# Tuning a helical minibinder against a glutaredoxin domain

How do you grip an exposed tryptophan surrounded by charged side chains and polar backbone? That is the problem posed by this site on a glutaredoxin domain-containing protein. A binder has to cover the ring while compensating nearby polar groups for the water they lose.

Target sequence: METQPIKVYGTSWCGDCRRAKAVFAGLQVPYRWIDIDQNPQAAAFVKQVNRSLRRVPTIIFPDGTILVEPESDTLCAKLDKFQTQRD

Starting 70-residue minibinder: SSSEEDEALKDALFDILSAIVNTGDVKAFRTVKEAFERIISSGTIKDEAIKAEMRKSLRDMERYIRENFS

A model of the two together, with the target as the first chain:
Amino acid sequence: METQPIKVYGTSWCGDCRRAKAVFAGLQVPYRWIDIDQNPQAAAFVKQVNRSLRRVPTIIFPDGTILVEPESDTLCAKLDKFQTQRD
Amino acid sequence: SSSEEDEALKDALFDILSAIVNTGDVKAFRTVKEAFERIISSGTIKDEAIKAEMRKSLRDMERYIRENFS
């Protein structure tokens, strides 16, 4: 059906989250930012995915892939593949 | 304590700090951060990776406070 956005769950104070946002911006890949400090349901979801632990950034791709606290190189590679597979 | 217990304690402590960080209360943040640093140093948390993550997160929060609320 319609492609869902890549979702990035995190917090404003998290350095890894800021670095991930920089990778998205640098590759010009759109994403939806979800601040778990301002959304209790989102915080619960992140903890559920991570065995009750708040691990950020947690990044959900439309294909169901979940990246948790990825290194910048890992994230870049995934986004490059994502862009290549789009029409 | 186990790694699961250490992670749960980390999460509980960071729920408290996140609430303070988002208010921008620099004085409260520094007071609670000092308490958390003592917990990290005390041996209560044994998992070294968890302690490293806690220390990194405390540095991130301090930078965020300095850049946005000081």

All structures here are models, and the effects on binding are estimates that no experiment has tested. Mutations are always in the binder, and each mutant is compared with the parent sequence, meaning the best design so far.

## 1. K10->L

K10, in helix 1, only grazes target R54. Leucine here is predicted to favor binding and joins the parent sequence. L10 finds no steady partner, but binder F14 now rests on target R54 and binder N22 hydrogen-bonds to target S12. Removing a positive charge beside the arginine may help.

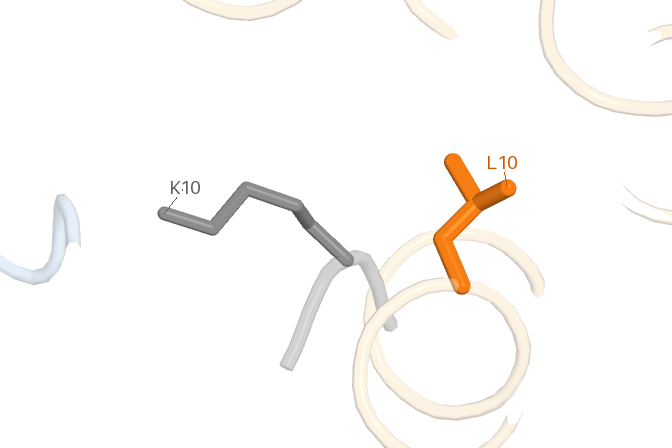
K10->L, with the old binder overlaid on the new pose, the old side chain gray and the new orange; target residues, otherwise blue, are too distant to appear. These views use one predicted model apiece and draw its polar contacts as dashes; a bond that most other predictions lack is treated as absent in the text.

## 2. D60->I

D60, in helix 3, lies against target W13 and hydrogen-bonds to the backbone of target G15. With isoleucine introduced, predicted affinity falls sharply, and no reliable bound arrangement emerges. A hydrocarbon side chain cannot make that hydrogen bond, which probably contributes.

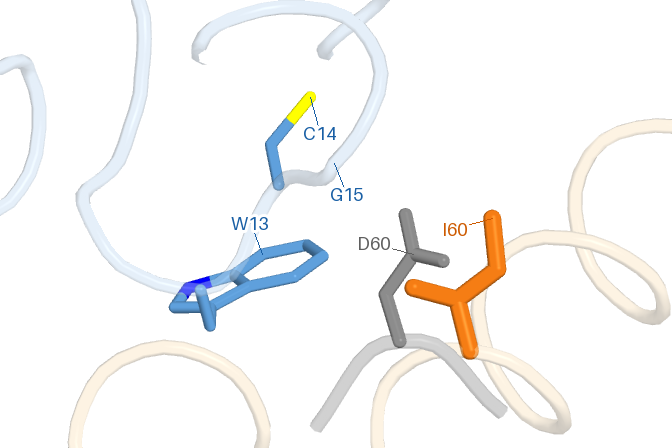
D60->I beside target W13, C14 and G15.

## 3. D60->K

Lysine replaces the same aspartate, next to target W13 and G15. The modeled complex is less tight than the parent's. K60 still touches W13 and forms salt bridges with target D16 and E69, but the G15 bond goes, and binder K56 loses its own bridge to D16. The new ion pairs apparently cannot cover those losses.

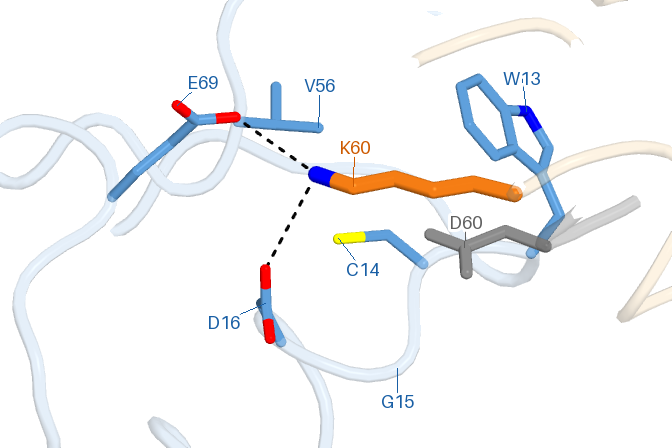
D60->K with target W13, C14, G15, D16, V56 and E69.

## 4. D15->A and D60->N

D15, in helix 1, forms a salt bridge with target R54, while D60 meets target W13 and G15. This mutant is predicted to be a weaker binder. A15 has no steady contact, N60 keeps only W13, and binder D11 also loses its bridge to R54. Either mutation could be responsible.

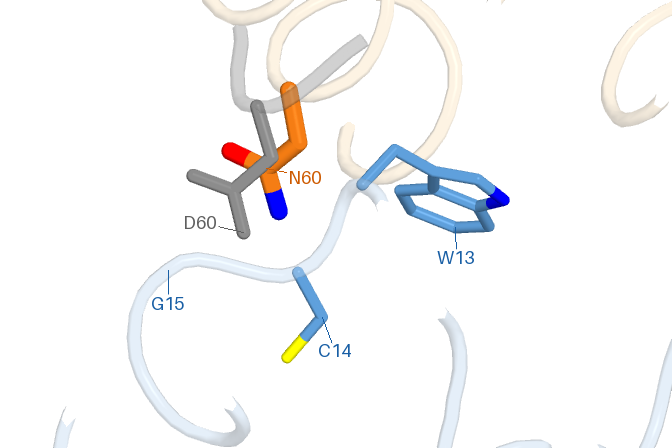
D60->N with target W13, C14 and G15.

## 5. M61->F

M61, in helix 3, leans on target W13. Computationally, phenylalanine binds far more favorably, and it is carried forward. F61 keeps that contact, and binder L17 now reaches W13 while binder V21 leaves it. Among other shifts, binder E7 meets target L53 and binder D11 gains a backbone hydrogen bond with target R54. A rigid aromatic ring plausibly seats the tryptophan better than flexible methionine does.

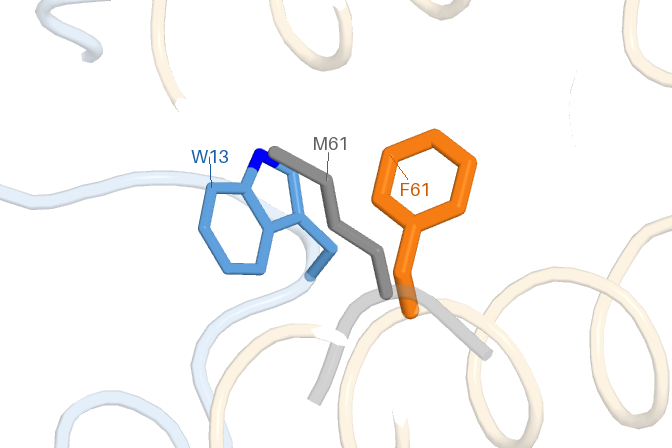
M61->F beside target W13.

## 6. D60->L

In the updated parent sequence, D60 touches target W13 and C14 and still bonds to the G15 backbone. Leucine is predicted to strongly disfavor binding, and the model cannot place the binder with confidence. Since isoleucine behaves alike, lost polarity is a likelier cause than the way the side chain branches.

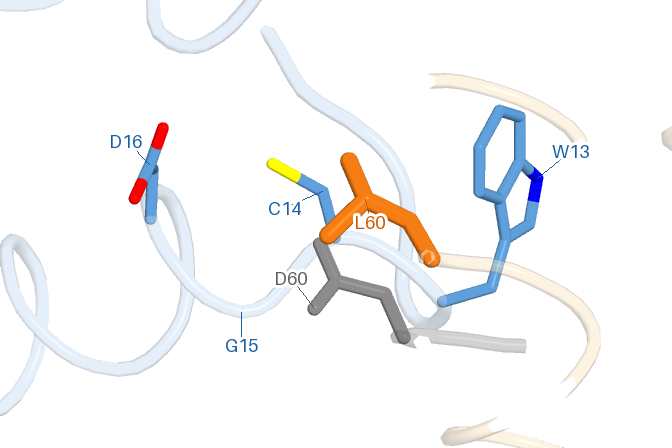
D60->L with target W13, C14, G15 and D16.

## 7. D11->Q

D11, in helix 1, pairs with target K47 and R54 and has a backbone hydrogen bond with the latter. With glutamine introduced, computed affinity falls. Q11 merely rests against K47, and binder D15 loses its bridge to R54 too. This basic patch seems to need a full negative charge opposite it.

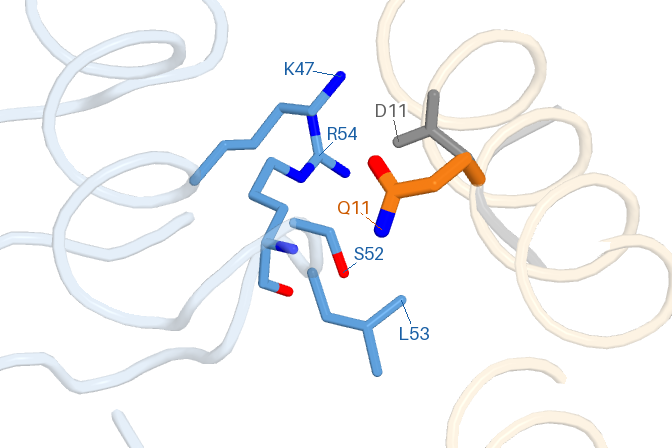
D11->Q with target K47, S52, L53 and R54.

## 8. D60->N

This time asparagine comes alone, replacing the aspartate that contacts target W13, C14 and G15. The complex is expected to be less tight than the parent's. N60 retains only W13. Asparagine nearly matches aspartate in shape, which points to charge: G15 begins a target helix, where exposed backbone NH groups typically welcome a carboxylate.

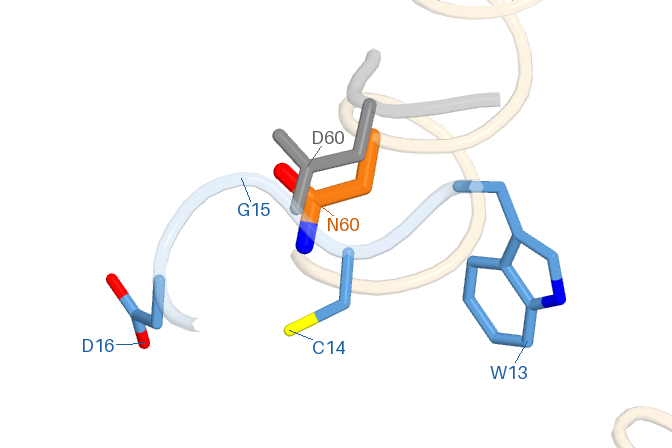
D60->N beside target W13, C14, G15 and D16.

## 9. L9->F and S70->Q

Neither L9 in helix 1 nor S70 at the C-terminus has a steady target contact. The double mutant is a stronger binder in the prediction, and both mutations join the parent sequence. The new residues also stay off the target, although binder L10 now touches target L53. The contacts do not explain how this arises or which mutation matters.

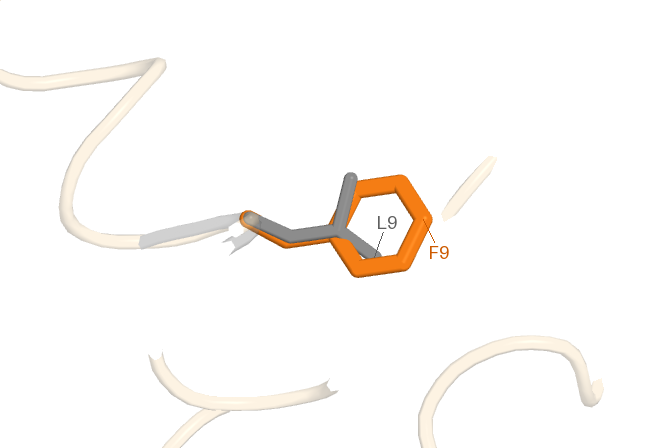
L9->F, with no target residue near enough to draw.

## 10. S18->H

S18, in helix 1, sits against target D37 and hydrogen-bonds to it. Computationally, the histidine mutant binds far less favorably. H18 makes the same kinds of contact, so these leave the drop unexplained. The ring may simply be too large for a spot that suits serine.

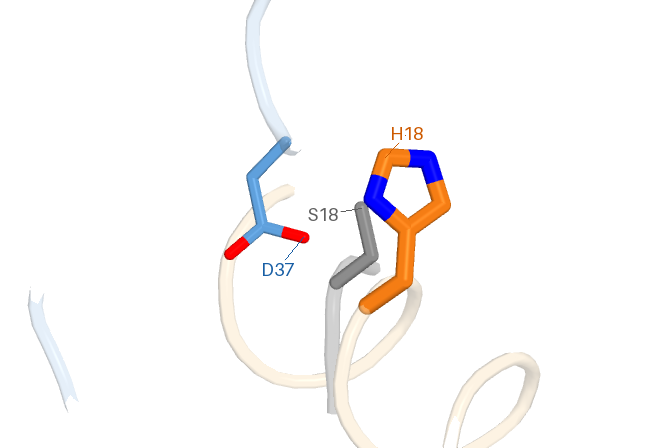
S18->H beside target D37.

## 11. L17->V and E67->Q

L17, in helix 1, touches target W13, and E67, in helix 3, forms a salt bridge with target R18. Together the mutations are predicted to strongly disfavor binding. Q67 loses the bridge. V17 still reaches W13, but binder F61 leaves that ring as binder V21 joins it, and binder N22 loses its bond to the target D37 backbone. Rearranged packing may be the cost, though neither mutation is isolated.

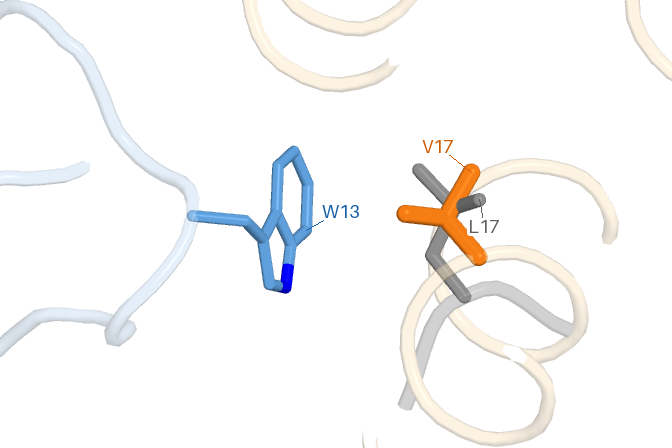
L17->V beside target W13.

## 12. Y64->H

Y64, in helix 3, covers target S12 and W13. With histidine in its place, modeled affinity drops. H64 reaches only W13, and binder N22 loses its bond to target D37, although binder V21 gains contacts. The smaller ring probably covers this target loop less well.

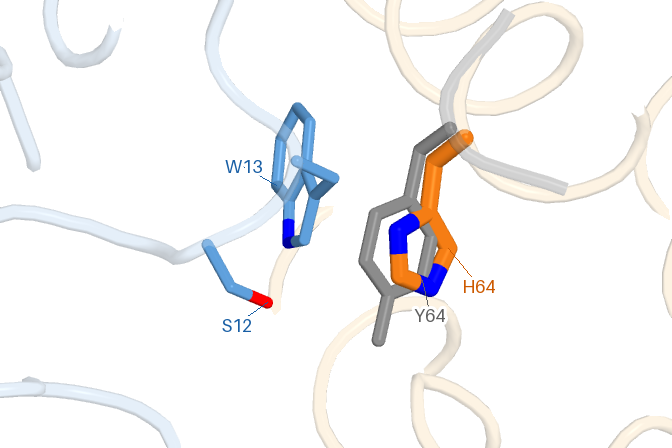
Y64->H with target S12 and W13.

## 13. E67->D

This mutation shortens the glutamate that pairs with target R18. The predicted complex is about as tight as the parent's, and the parent sequence stays. D67 has no steady contact, suggesting that the bridge is worth little, as is common for ion pairs exposed to water.

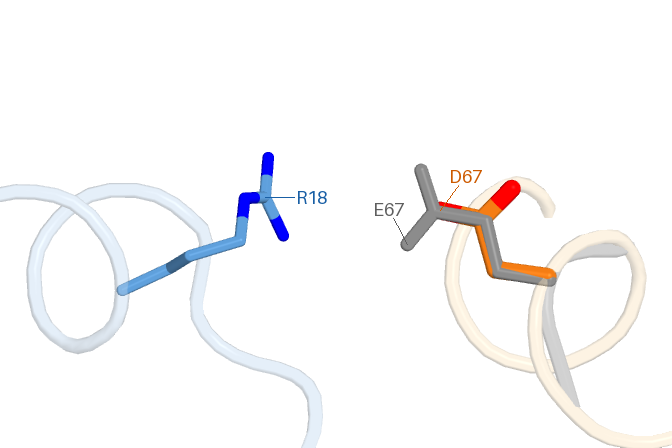
E67->D with target R18.

## 14. E7->K and E67->L

E7, in helix 1, lies against target L53, while E67 pairs with target R18. The mutant is computed to be a roughly equivalent binder and is not adopted. K7 keeps the L53 contact and bonds to the backbone of target R51, while L67 has no steady partner. Both positions look tolerant, though opposing effects could cancel.

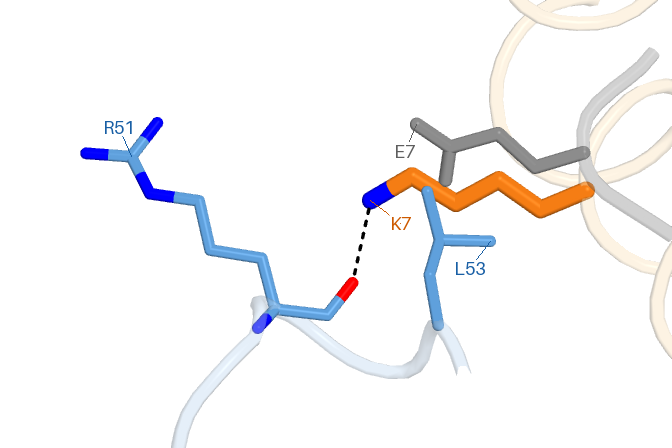
E7->K with target R51 and L53.

## 15. N22->D

N22, in helix 1, hydrogen-bonds to the backbone of target D37. In the calculation, aspartate binds much less favorably. D22 bonds to target Q38 instead. The likely trouble is that it cannot donate a hydrogen bond as the amide can, and it brings negative charge close to D37.

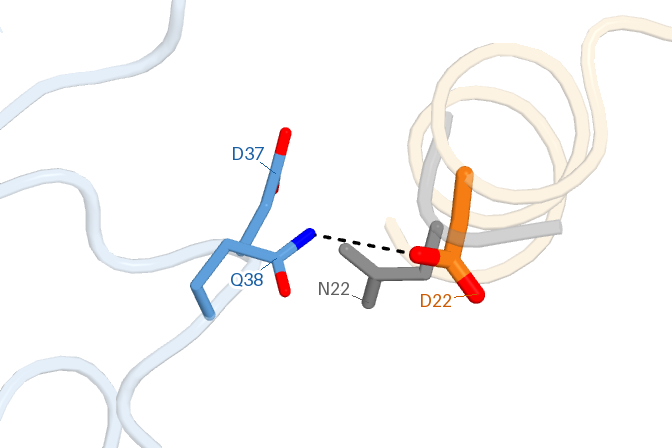
N22->D with target D37 and Q38.

## 16. D60->N

Asparagine returns, now in the parent sequence carrying F9 and Q70, where D60 still contacts target W13, C14 and G15. The mutation is again predicted to disfavor binding. N60 only brushes those residues, supporting the idea that the charge holds this side chain in place.

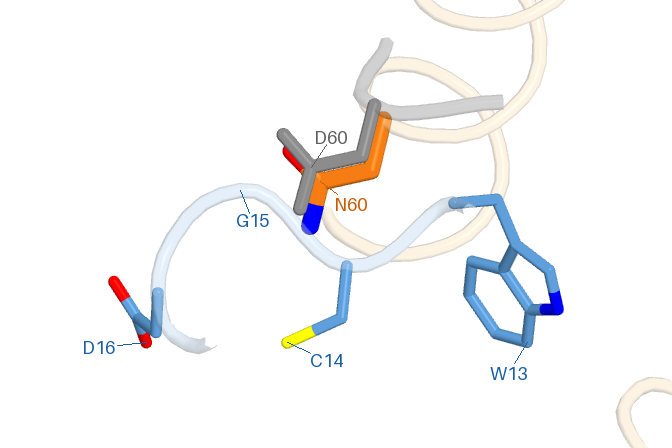
D60->N with target W13, C14, G15 and D16.

## 17. S57->G

S57, in helix 3, tucks against target W13. With glycine introduced, expected affinity falls. G57 hardly reaches the ring, and binder L10 loses target L53. Both the missing side chain and glycine's poor helix propensity could contribute.

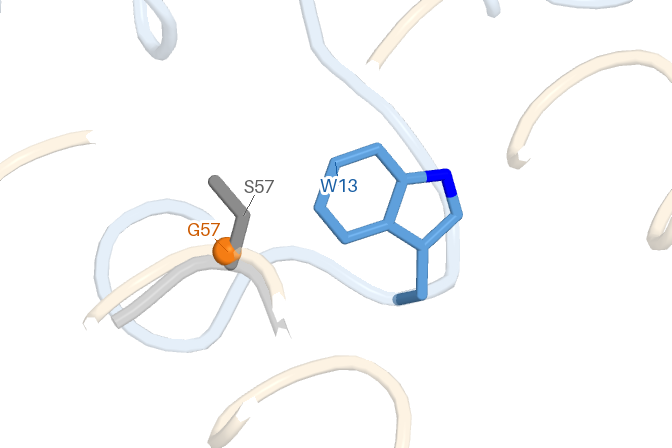
S57->G beside target W13.

## 18. L10->Y

L10 rests on target L53. With tyrosine there, the modeled complex is less tight than the parent's. Yet Y10 keeps L53 and adds a hydrogen bond to the target R54 backbone, while binder F14 and V21 gain contacts. These gains do not explain the result; perhaps accommodating the larger, more polar ring costs more than it returns.

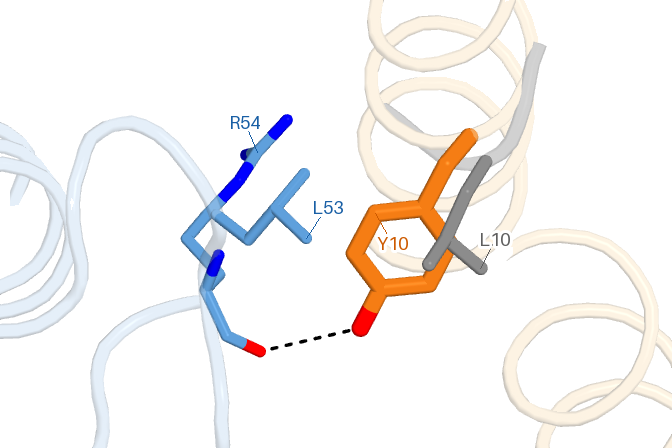
L10->Y with target L53 and R54.

## What this target wants

The best design is mutant 9, which carries L9->F, K10->L, M61->F and S70->Q. It is predicted to bind far better than the starting design, with a confidently modeled interface.

Final sequence: SSSEEDEAFLDALFDILSAIVNTGDVKAFRTVKEAFERIISSGTIKDEAIKAEMRKSLRDFERYIRENFQ

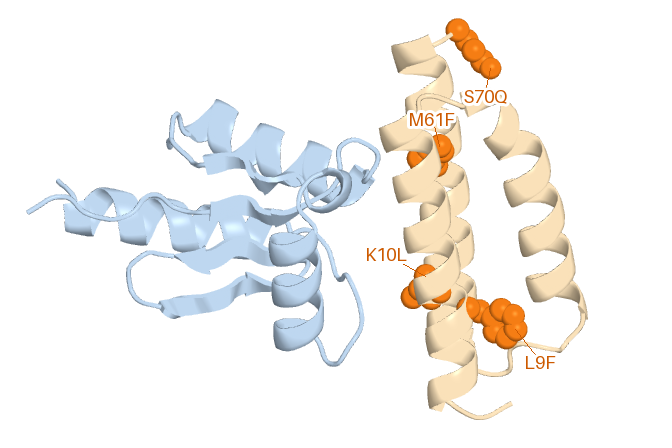
The final complex, with the target pale blue, the binder pale orange and the side chains changed from the start shown as orange spheres.

The predictions favor enclosing target W13 with binder F14, L17, S57, F61 and Y64. Phenylalanine is strongly preferred to methionine at 61, while shrinking 57 or 64 is unfavorable. Leucine suits binder position 10 better than lysine or tyrosine, and F9 and Q70 are supported only as a pair.

Around that core, the models favor specific polar partners: binder D60 at the target G15 backbone, binder D11 facing target K47 and R54 with binder D15 alongside, and the binder's small S18 and neutral N22 at target D37. Binder position 67, and possibly 7, can vary. The changes to avoid most are a hydrophobic residue at 60, histidine at 18, an acid at 22, and L17->V combined with E67->Q. Even a conservative swap from acid to amide at 11 or 60 is predicted to weaken binding.